The target is an RraA family protein from Aliarcobacter butzleri.

Target sequence, possibly a single domain: MVTLKLDKSNWQLLEILRDEDGEGKIVVVDNSEEFFGVVGDKLMTFAKNNNWKAIILNGYVRDIDETKNIDVGLFAIGTCPLRNFEKTESFRDVKLNFGGVTFNSGDYLYADNDGVIVSKDKLL

Starting nanobody, numbered sequentially along the chain: QVQLQESGGGLVQAGGSLRLSCAASGNTSGIDQWGWYRQAPGKEREFVAGIKDDYTIYADSVKGRFTISRDNAKNTVYLQMNSLKPEDTAVYYCAAARKYEFDAYWGQGTQVTVSS

Predicted structure:
Amino acid sequence: MVTLKLDKSNWQLLEILRDEDGEGKIVVVDNSEEFFGVVGDKLMTFAKNNNWKAIILNGYVRDIDETKNIDVGLFAIGTCPLRNFEKTESFRDVKLNFGGVTFNSGDYLYADNDGVIVSKDKLL
Amino acid sequence: QVQLQESGGGLVQAGGSLRLSCAASGNTSGIDQWGWYRQAPGKEREFVAGIKDDYTIYADSVKGRFTISRDNAKNTVYLQMNSLKPEDTAVYYCAAARKYEFDAYWGQGTQVTVSS
């Protein structure tokens, strides 16, 4: 998994999803529940094109009518149609804590309808 | 290729009101979101209010006091600022973007000064 801490702006998330090979990987994004849409149909399209498995977002999504048709897992706390225009500092590969789970970059995440399990080692 | 110009700033006493205007010119087709930001001396620029279609959001510090609105016919957005406080003193910037353009267009800003 790749971890990312945002502050209301998604431009580094865009770069990761657009420019990196996502095969076998997920992105875990903490936007501290800020009420701005940080994932929309453009970012989901980049995620699909680069084979990202899923995005787990402590934050809000936009363009839900379009994004629900893109075959990439998307977990978020709600929707907000507006985005922040200010390019703010963000931090990759940092430890994240939300939803009662700790996320570290390079760890393995397993998710189903019942919850999320994070492991330091790959499970079969 | 979009220019934004703010107006309506000035000096006002605490508890007073101001209305800011932002006019867009150039190729304005496709702009889908507008916003107001502000920057106080020595601080980073912060979000104040945003509008997309009928949906509006506000920073917590201005909720109930500020209202963003849009005149579709004039490519103009407004910020009505009521019950002004000294901490509202800042340069206020208008911003706008198209849906698929990541970068926004920014105005040059207008000074608002609230005296106690």
């Amino acid at each position: 998994m790749v971890t990312l801490k945002l502050d209301k702006s998604n431009w580094q998330l865009l770069e990761i999803l657009r420019d990196e090979d996502g095969e076998g990987k997920i992105v875990v994004v903490d936007n501290s529940e800020e009420f701005f849409g940080v994932v929309g149909d453009k970012l989901m399209t980049f995620a699909k094109n680069n084979n990202w498995k899923a995005i787990i977002l402590n934050g809000y999504v936009r363009d839900i009518d379009e994004t629900k048709n893109i075959d990439v897992g998307l977990f978020a706390i709600g929707t907000c149609p507006l985005r922040n225009f200010e390019k703010t500092e963000s931090f990759r590969d940092v430890k994240l804590n939300f939803g009662g789970v700790t996320f570290n970059s390079g760890d393995y995440l397993y998710a189903d309808n019942d919850g999320v399990i994070v492991s330091k080692d790959k499970l079969l | 290729q979009v220019q934004l110009q703010e107006s309506g700033g000035g000096l006002v006493q605490a508890g007073g009101s101001l209305r800011l205007s932002c006019a867009a010119s150039g190729n304005t087709s496709g702009i889908d979101q507008w916003g107001w930001y502000r920057q106080a001396p020595g601080k980073e620029r912060e979000f104040v209010a945003g509008i997309k279609d009928d949906y509006t959001i506000y920073a917590d510090s201005v909720k109930g006091r500020f209202t963003i609105s849009r005149d579709n016919a004039k490519n103009t957005v407004y910020l009505q600022m009521n019950s002004l406080k000294p901490e509202d003193t800042a340069v206020y910037y208008c911003a706008a973007a198209r849906k698929y353009e990541f970068d926004a267009y920014w105005g040059q800003g207008t000074q608002v000064t609230v005296s106690s």

All structures here are predicted, and every statement about binding is computed from them rather than measured.

The first mutant carries I57→L in CDR2, and its interaction with the target is predicted to be essentially unaffected. Leucine rests against target F35, F36 and L82 just as isoleucine does, so this hydrophobic patch seems to accept either shape. The starting design remains the incumbent.

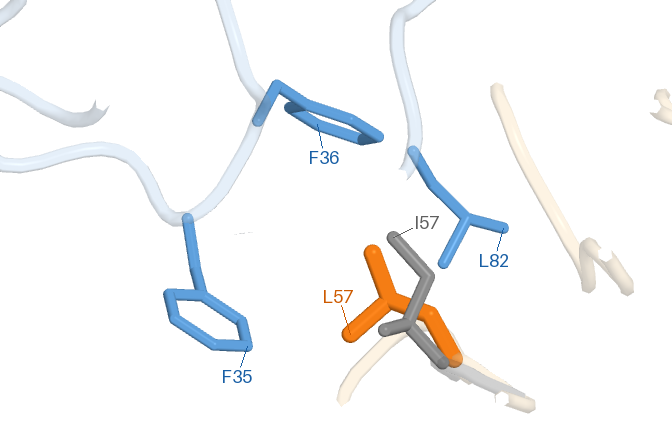
I57→L beside target F35, F36 and L82, with the old side chain in gray, the new one in orange and target residues in blue. Each close-up shows one of several predicted models, with close polar atoms joined by dashes; the text goes by what most predictions agree on, which may be fewer bonds.

With K52→R, Y55→F, Y100→G and F102→I together, the binder is expected to hold the target about as firmly as before. In CDR2, R52 adds a salt bridge to target D63, and F55 extends its contact from target P81 to F35 and L82. In CDR3, G100 gives up the tyrosine's hydrogen bonds to target D41 and K42, while I102 stays on target W11 but trades N10 and K87 for L14 and K42. Gains and losses may cancel, and none of the swaps is kept.

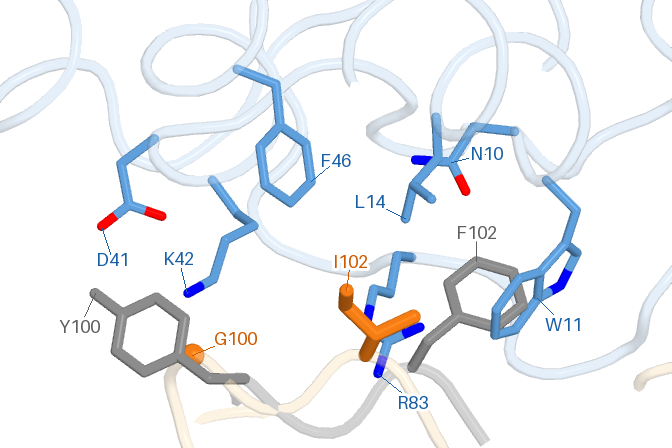
F102→I and Y100→G near target W11, L14, D41, K42 and R83.

Taken alone, A104→L in CDR3 may well make binding far weaker than the incumbent's, according to the model. The alanine lies against target F85, whereas the leucine mutant cannot be placed reliably on the target at all. A long, branched side chain probably does not fit here, and alanine stays.

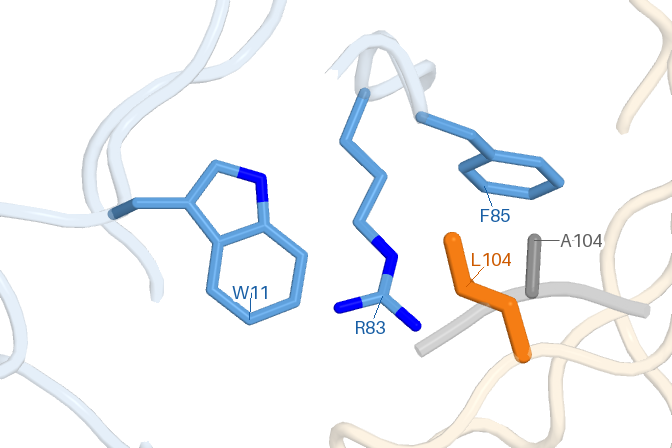
A104→L with target W11, R83 and F85.

The pair F102→T and A104→P is predicted to make the nanobody bind better. T102 keeps the contact with target W11 and the backbone hydrogen bond to target R83, and adds a hydrogen bond to target K42. P104 sits on target F85 as alanine did, and its compact ring may also stiffen CDR3. Although binder D103 loses its salt bridge to target K87, this mutant becomes the incumbent, with the credit undivided between the swaps.

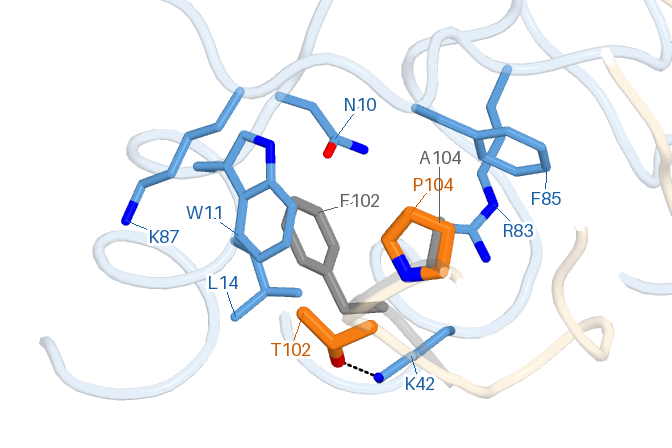
F102→T and A104→P among target W11, K42, R83 and F85.

For the K52→R mutant, the modelled interaction with the target benefits. Like lysine, arginine lies along target P81 and L82 and hydrogen-bonds to the P81 backbone. Its broader charged tip also forms a salt bridge with target D63, which apparently outweighs the nearby positive charge of target R62. R52 is carried forward.

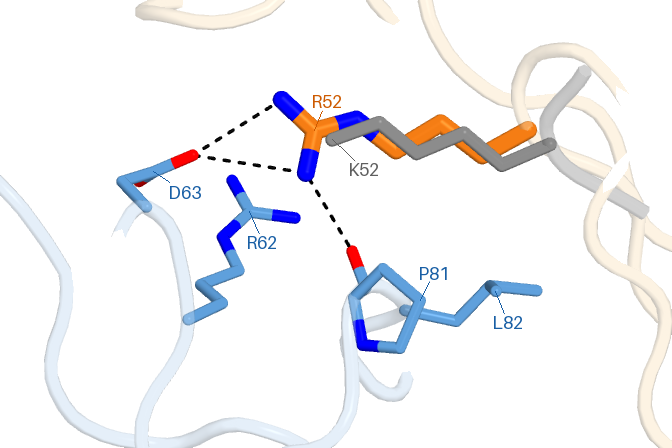
K52→R beside target R62, D63, P81 and L82.

With A97→E in CDR3, the binder is computed to hold the target about as firmly. Glutamate keeps the contact with target F85 and forms salt bridges to target K42, R62 and R83. Elsewhere, binder Y37 loses its hydrogen bond to target N84 and binder I57 leaves target F36. Those losses, or the cost of stripping water from the charges, may offset the bridges. The incumbent is unchanged.

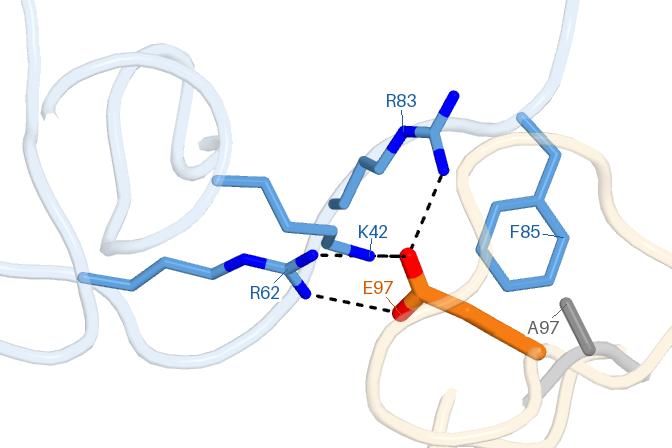
A97→E with target K42, R62, R83 and F85.

On its own, R52→I is expected to bind less tightly than the incumbent. Isoleucine still covers target P81 and L82, but it can make neither the salt bridge to target D63 nor the hydrogen bond to the P81 backbone. Hydrophobic contact alone seems insufficient here, so arginine stays.

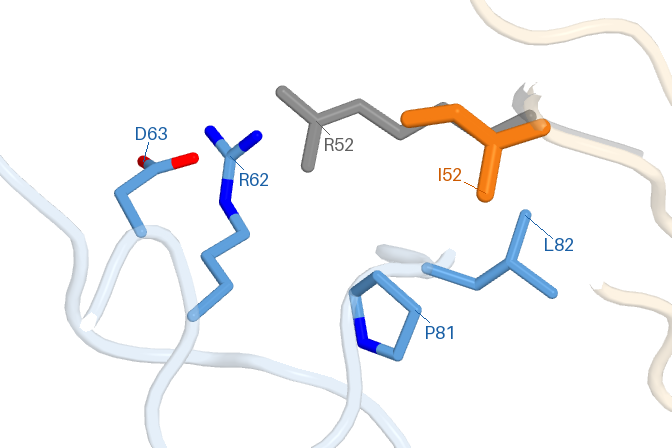
R52→I beside target R62, D63, P81 and L82.

Combining Q33→V, A96→E, D103→I and P104→S makes predicted binding far worse, and no dependable pose emerges. In the incumbent, Q33 of CDR1 hydrogen-bonds to target R62 and the R83 backbone, which a valine side chain cannot do. The other swaps put a charge near target F85, remove a hydrogen bond to target W11 and take the proline off F85. Any of them could be responsible, and all are dropped.

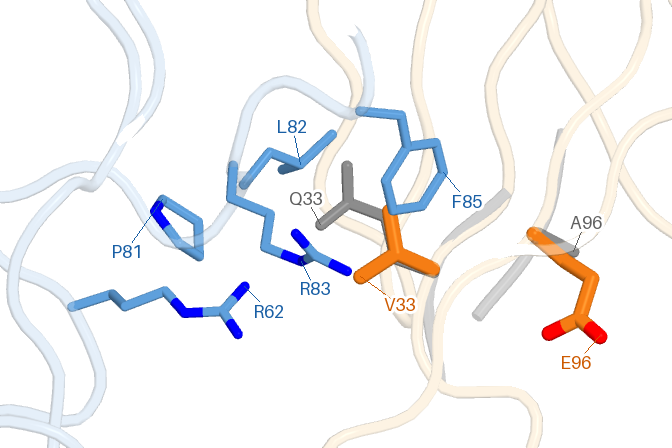
Q33→V and A96→E, laid onto the incumbent's pose, near target R62, L82, R83 and F85.

When D32→E, Y55→F, A97→E and Y100→G are made together, the predicted interaction benefits. F55, lacking tyrosine's hydroxyl, spreads over the nonpolar target residues F35, P81 and L82, and E97 pairs with target R62 and R83. G100 sheds the tyrosine's bonds to target D41 and K42, and position 32 makes no lasting contact before or after. In the framework, R45 loses its salt bridge to target E86, while Y37 and F47 gain contacts with that residue. Three of these swaps have already appeared in neutral mutants, so the gain may depend on the combination or the background. All four enter the incumbent.

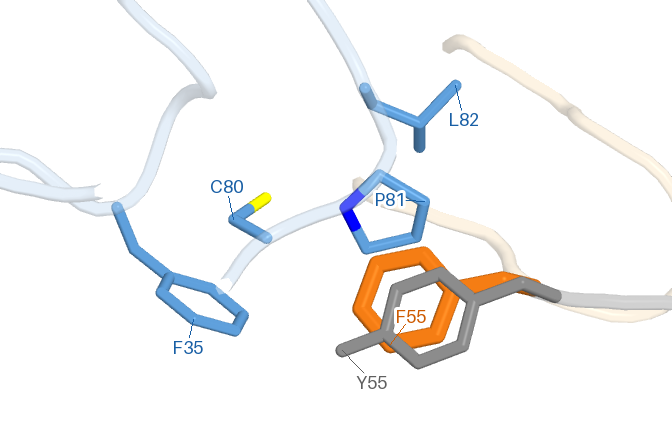
Y55→F against target F35, C80, P81 and L82.

With G50→S and P104→K, the binder is predicted to hold the target far less firmly. Position 50 only grazes target L82 either way. K104 still reaches target F85, but it loses the contact that proline now makes with target W11 and brings a positive charge close to target R83. That makes lysine the likelier culprit, though it is not tested alone. Neither swap is kept.

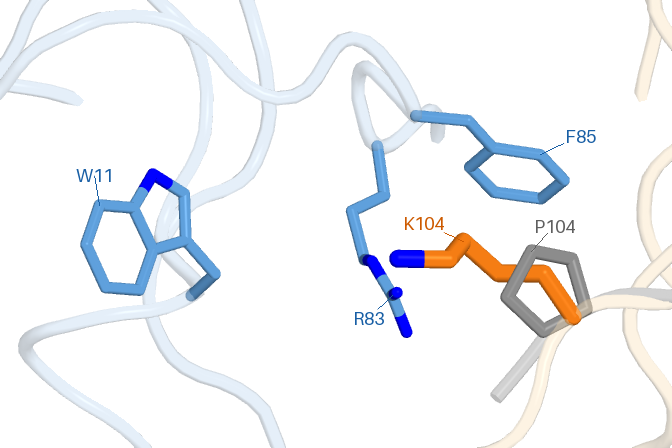
P104→K with target W11, R83 and F85.

The mutant with Q33→L, R52→S, I57→V and T102→S may well bind far less tightly than the incumbent in the predictions. L33 retains the packing but loses the hydrogen bonds to target R62 and R83. S52 touches only target P81, and S102 no longer lies against target L14, K42 and F46. Only V57 preserves all its partners. The interface thins at several sites at once, and the mutant is set aside.

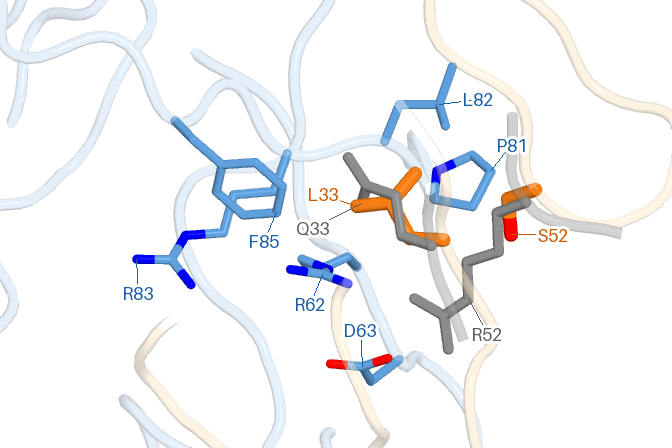
Q33→L and R52→S near target R62, D63, P81, L82 and R83.

The set Q33→H, G50→F, T56→V and T102→Y makes the nanobody bind far worse in the model. H33 keeps the hydrogen bond to target R62 but loses glutamine's hold on target L82, R83 and F85. F50 adds contact with target P81 and L82, V56 has no stable partner, and Y102 hydrogen-bonds to target N10 and the W11 backbone while leaving K42 and F46. The new rings may displace the binder, since its F47 also comes away from target E86. The incumbent stands.

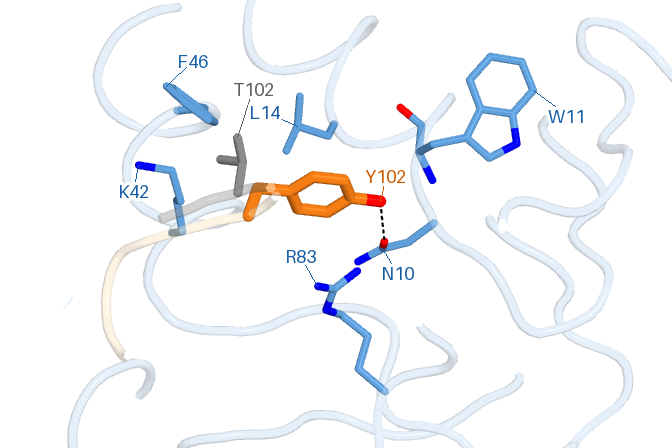
T102→Y among target N10, W11, L14, K42, F46 and R83.

With Q33→E, G50→L, F55→M and P104→F, the computed interaction suffers badly, and the model finds no convincing arrangement of the complex. Glutamate lacks the amide donor that Q33 presumably offers the target R83 backbone, and methionine replaces the ring lying on target F35, P81 and L82. Positions 50 and 104 both gain considerable bulk. These effects cannot be separated, and nothing carries forward.

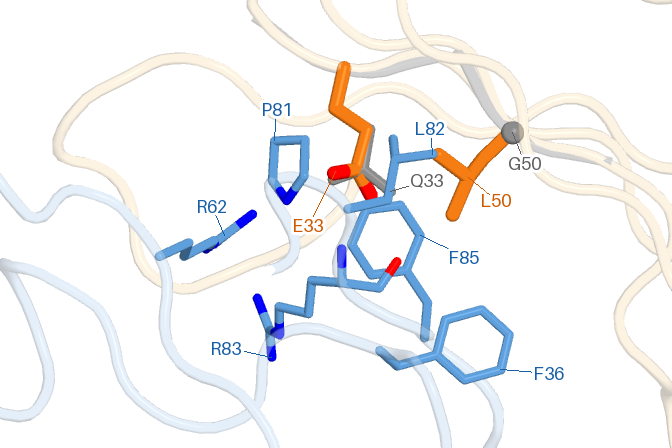
Q33→E and G50→L, laid onto the incumbent's pose, near target F36, R62, P81, L82, R83 and F85.

With E97→F, the binder is expected to hold the target about as firmly. Phenylalanine keeps the contact with target F85 but gives up the bridges to target R62 and R83. Binder E32 now pairs with R62, perhaps compensating, while binder Q33 loses its bond to it. The charge at 97 therefore seems dispensable, though E97 stays in the incumbent.

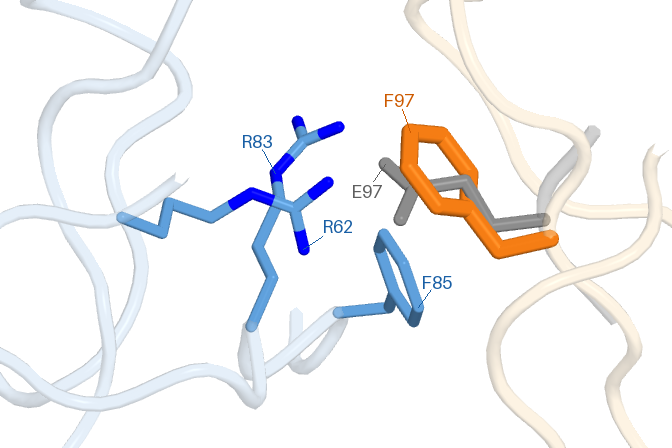
E97→F with target R62, R83 and F85.

Taken together, Q33→E, G50→D, R52→S and P104→S are predicted to leave binding far weaker than the incumbent's. No trustworthy pose results, so any explanation is tentative. The mutant removes the arginine that pairs with target D63, adds two acids near the target's P81–R83 stretch and loses the proline against target W11 and F85. It is discarded.

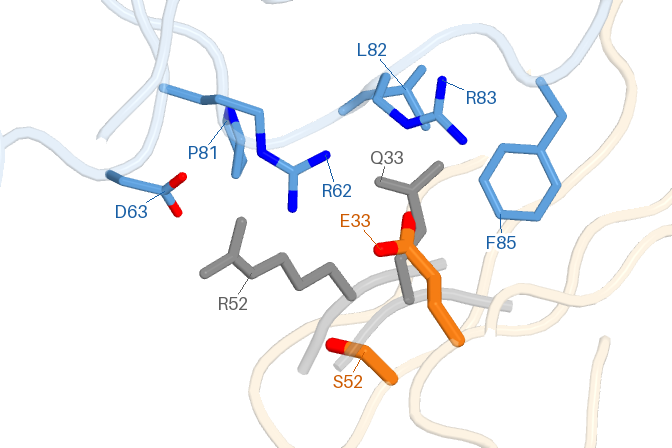
Q33→E and R52→S near target R62, D63, P81, L82 and R83.

The swaps D103→L and P104→G make predicted binding far worse. L103 leans on target W11, which aspartate only brushed, but G104 makes no lasting contact with either W11 or F85. Binder F47 also loses its hold on target E86. Glycine may both leave a gap and loosen the loop, although the leucine could contribute too. The incumbent is retained.

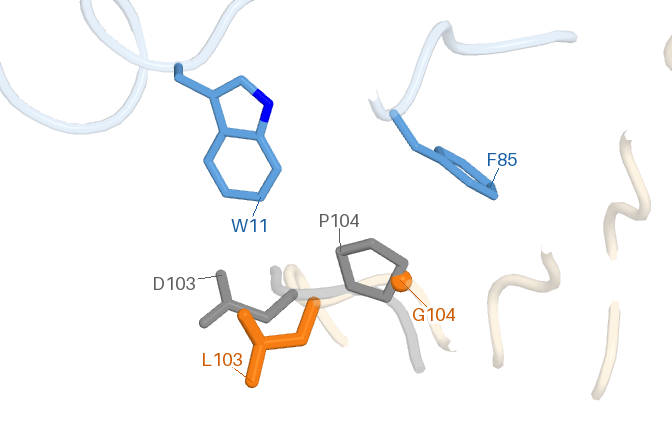
P104→G and D103→L beside target W11 and F85.

The best design overall carries D32→E, K52→R, Y55→F, A97→E, Y100→G, F102→T and A104→P. It is predicted to bind far better than the starting nanobody, with moderate confidence in the modelled interface.

Final sequence: QVQLQESGGGLVQAGGSLRLSCAASGNTSGIEQWGWYRQAPGKEREFVAGIRDDFTIYADSVKGRFTISRDNAKNTVYLQMNSLKPEDTAVYYCAAERKGETDPYWGQGTQVTVSS

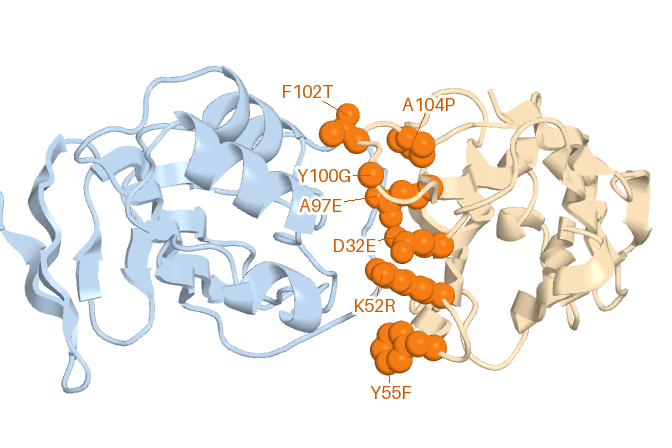
The final complex, with the target in pale blue, the binder in pale orange and side chains that differ from the start as orange spheres.

The predictions favor a binder that wraps the target's loop from P81 to E86. Target F85 is its center, surrounded by binder Q33, Y37, A95, E97, P104 and W106. Position 104 appears to need a compact, nonpolar side chain, either proline or alanine. Leucine there is very damaging by itself, and every mutant with lysine, phenylalanine, serine or glycine fares badly, though always alongside other swaps.

At 52 the models prefer arginine, which reaches both target D63 and the P81 backbone, over lysine or isoleucine. Glutamine at 33 combines hydrogen bonds with packing, and it looks worth keeping along with glycine at 50, although neither is changed in isolation. The target's F35, F36, P81 and L82 patch suits hydrophobic residues such as phenylalanine at 55 and isoleucine or leucine at 57. Threonine at 102 fits against target L14, K42 and F46 while its backbone bonds to R83.

Position 97 tolerates alanine, glutamate or phenylalanine, so extra salt bridges are no guarantee of better predicted binding. The changes to avoid are added bulk or positive charge at 104 and the loss of polar contacts at 33 and 52.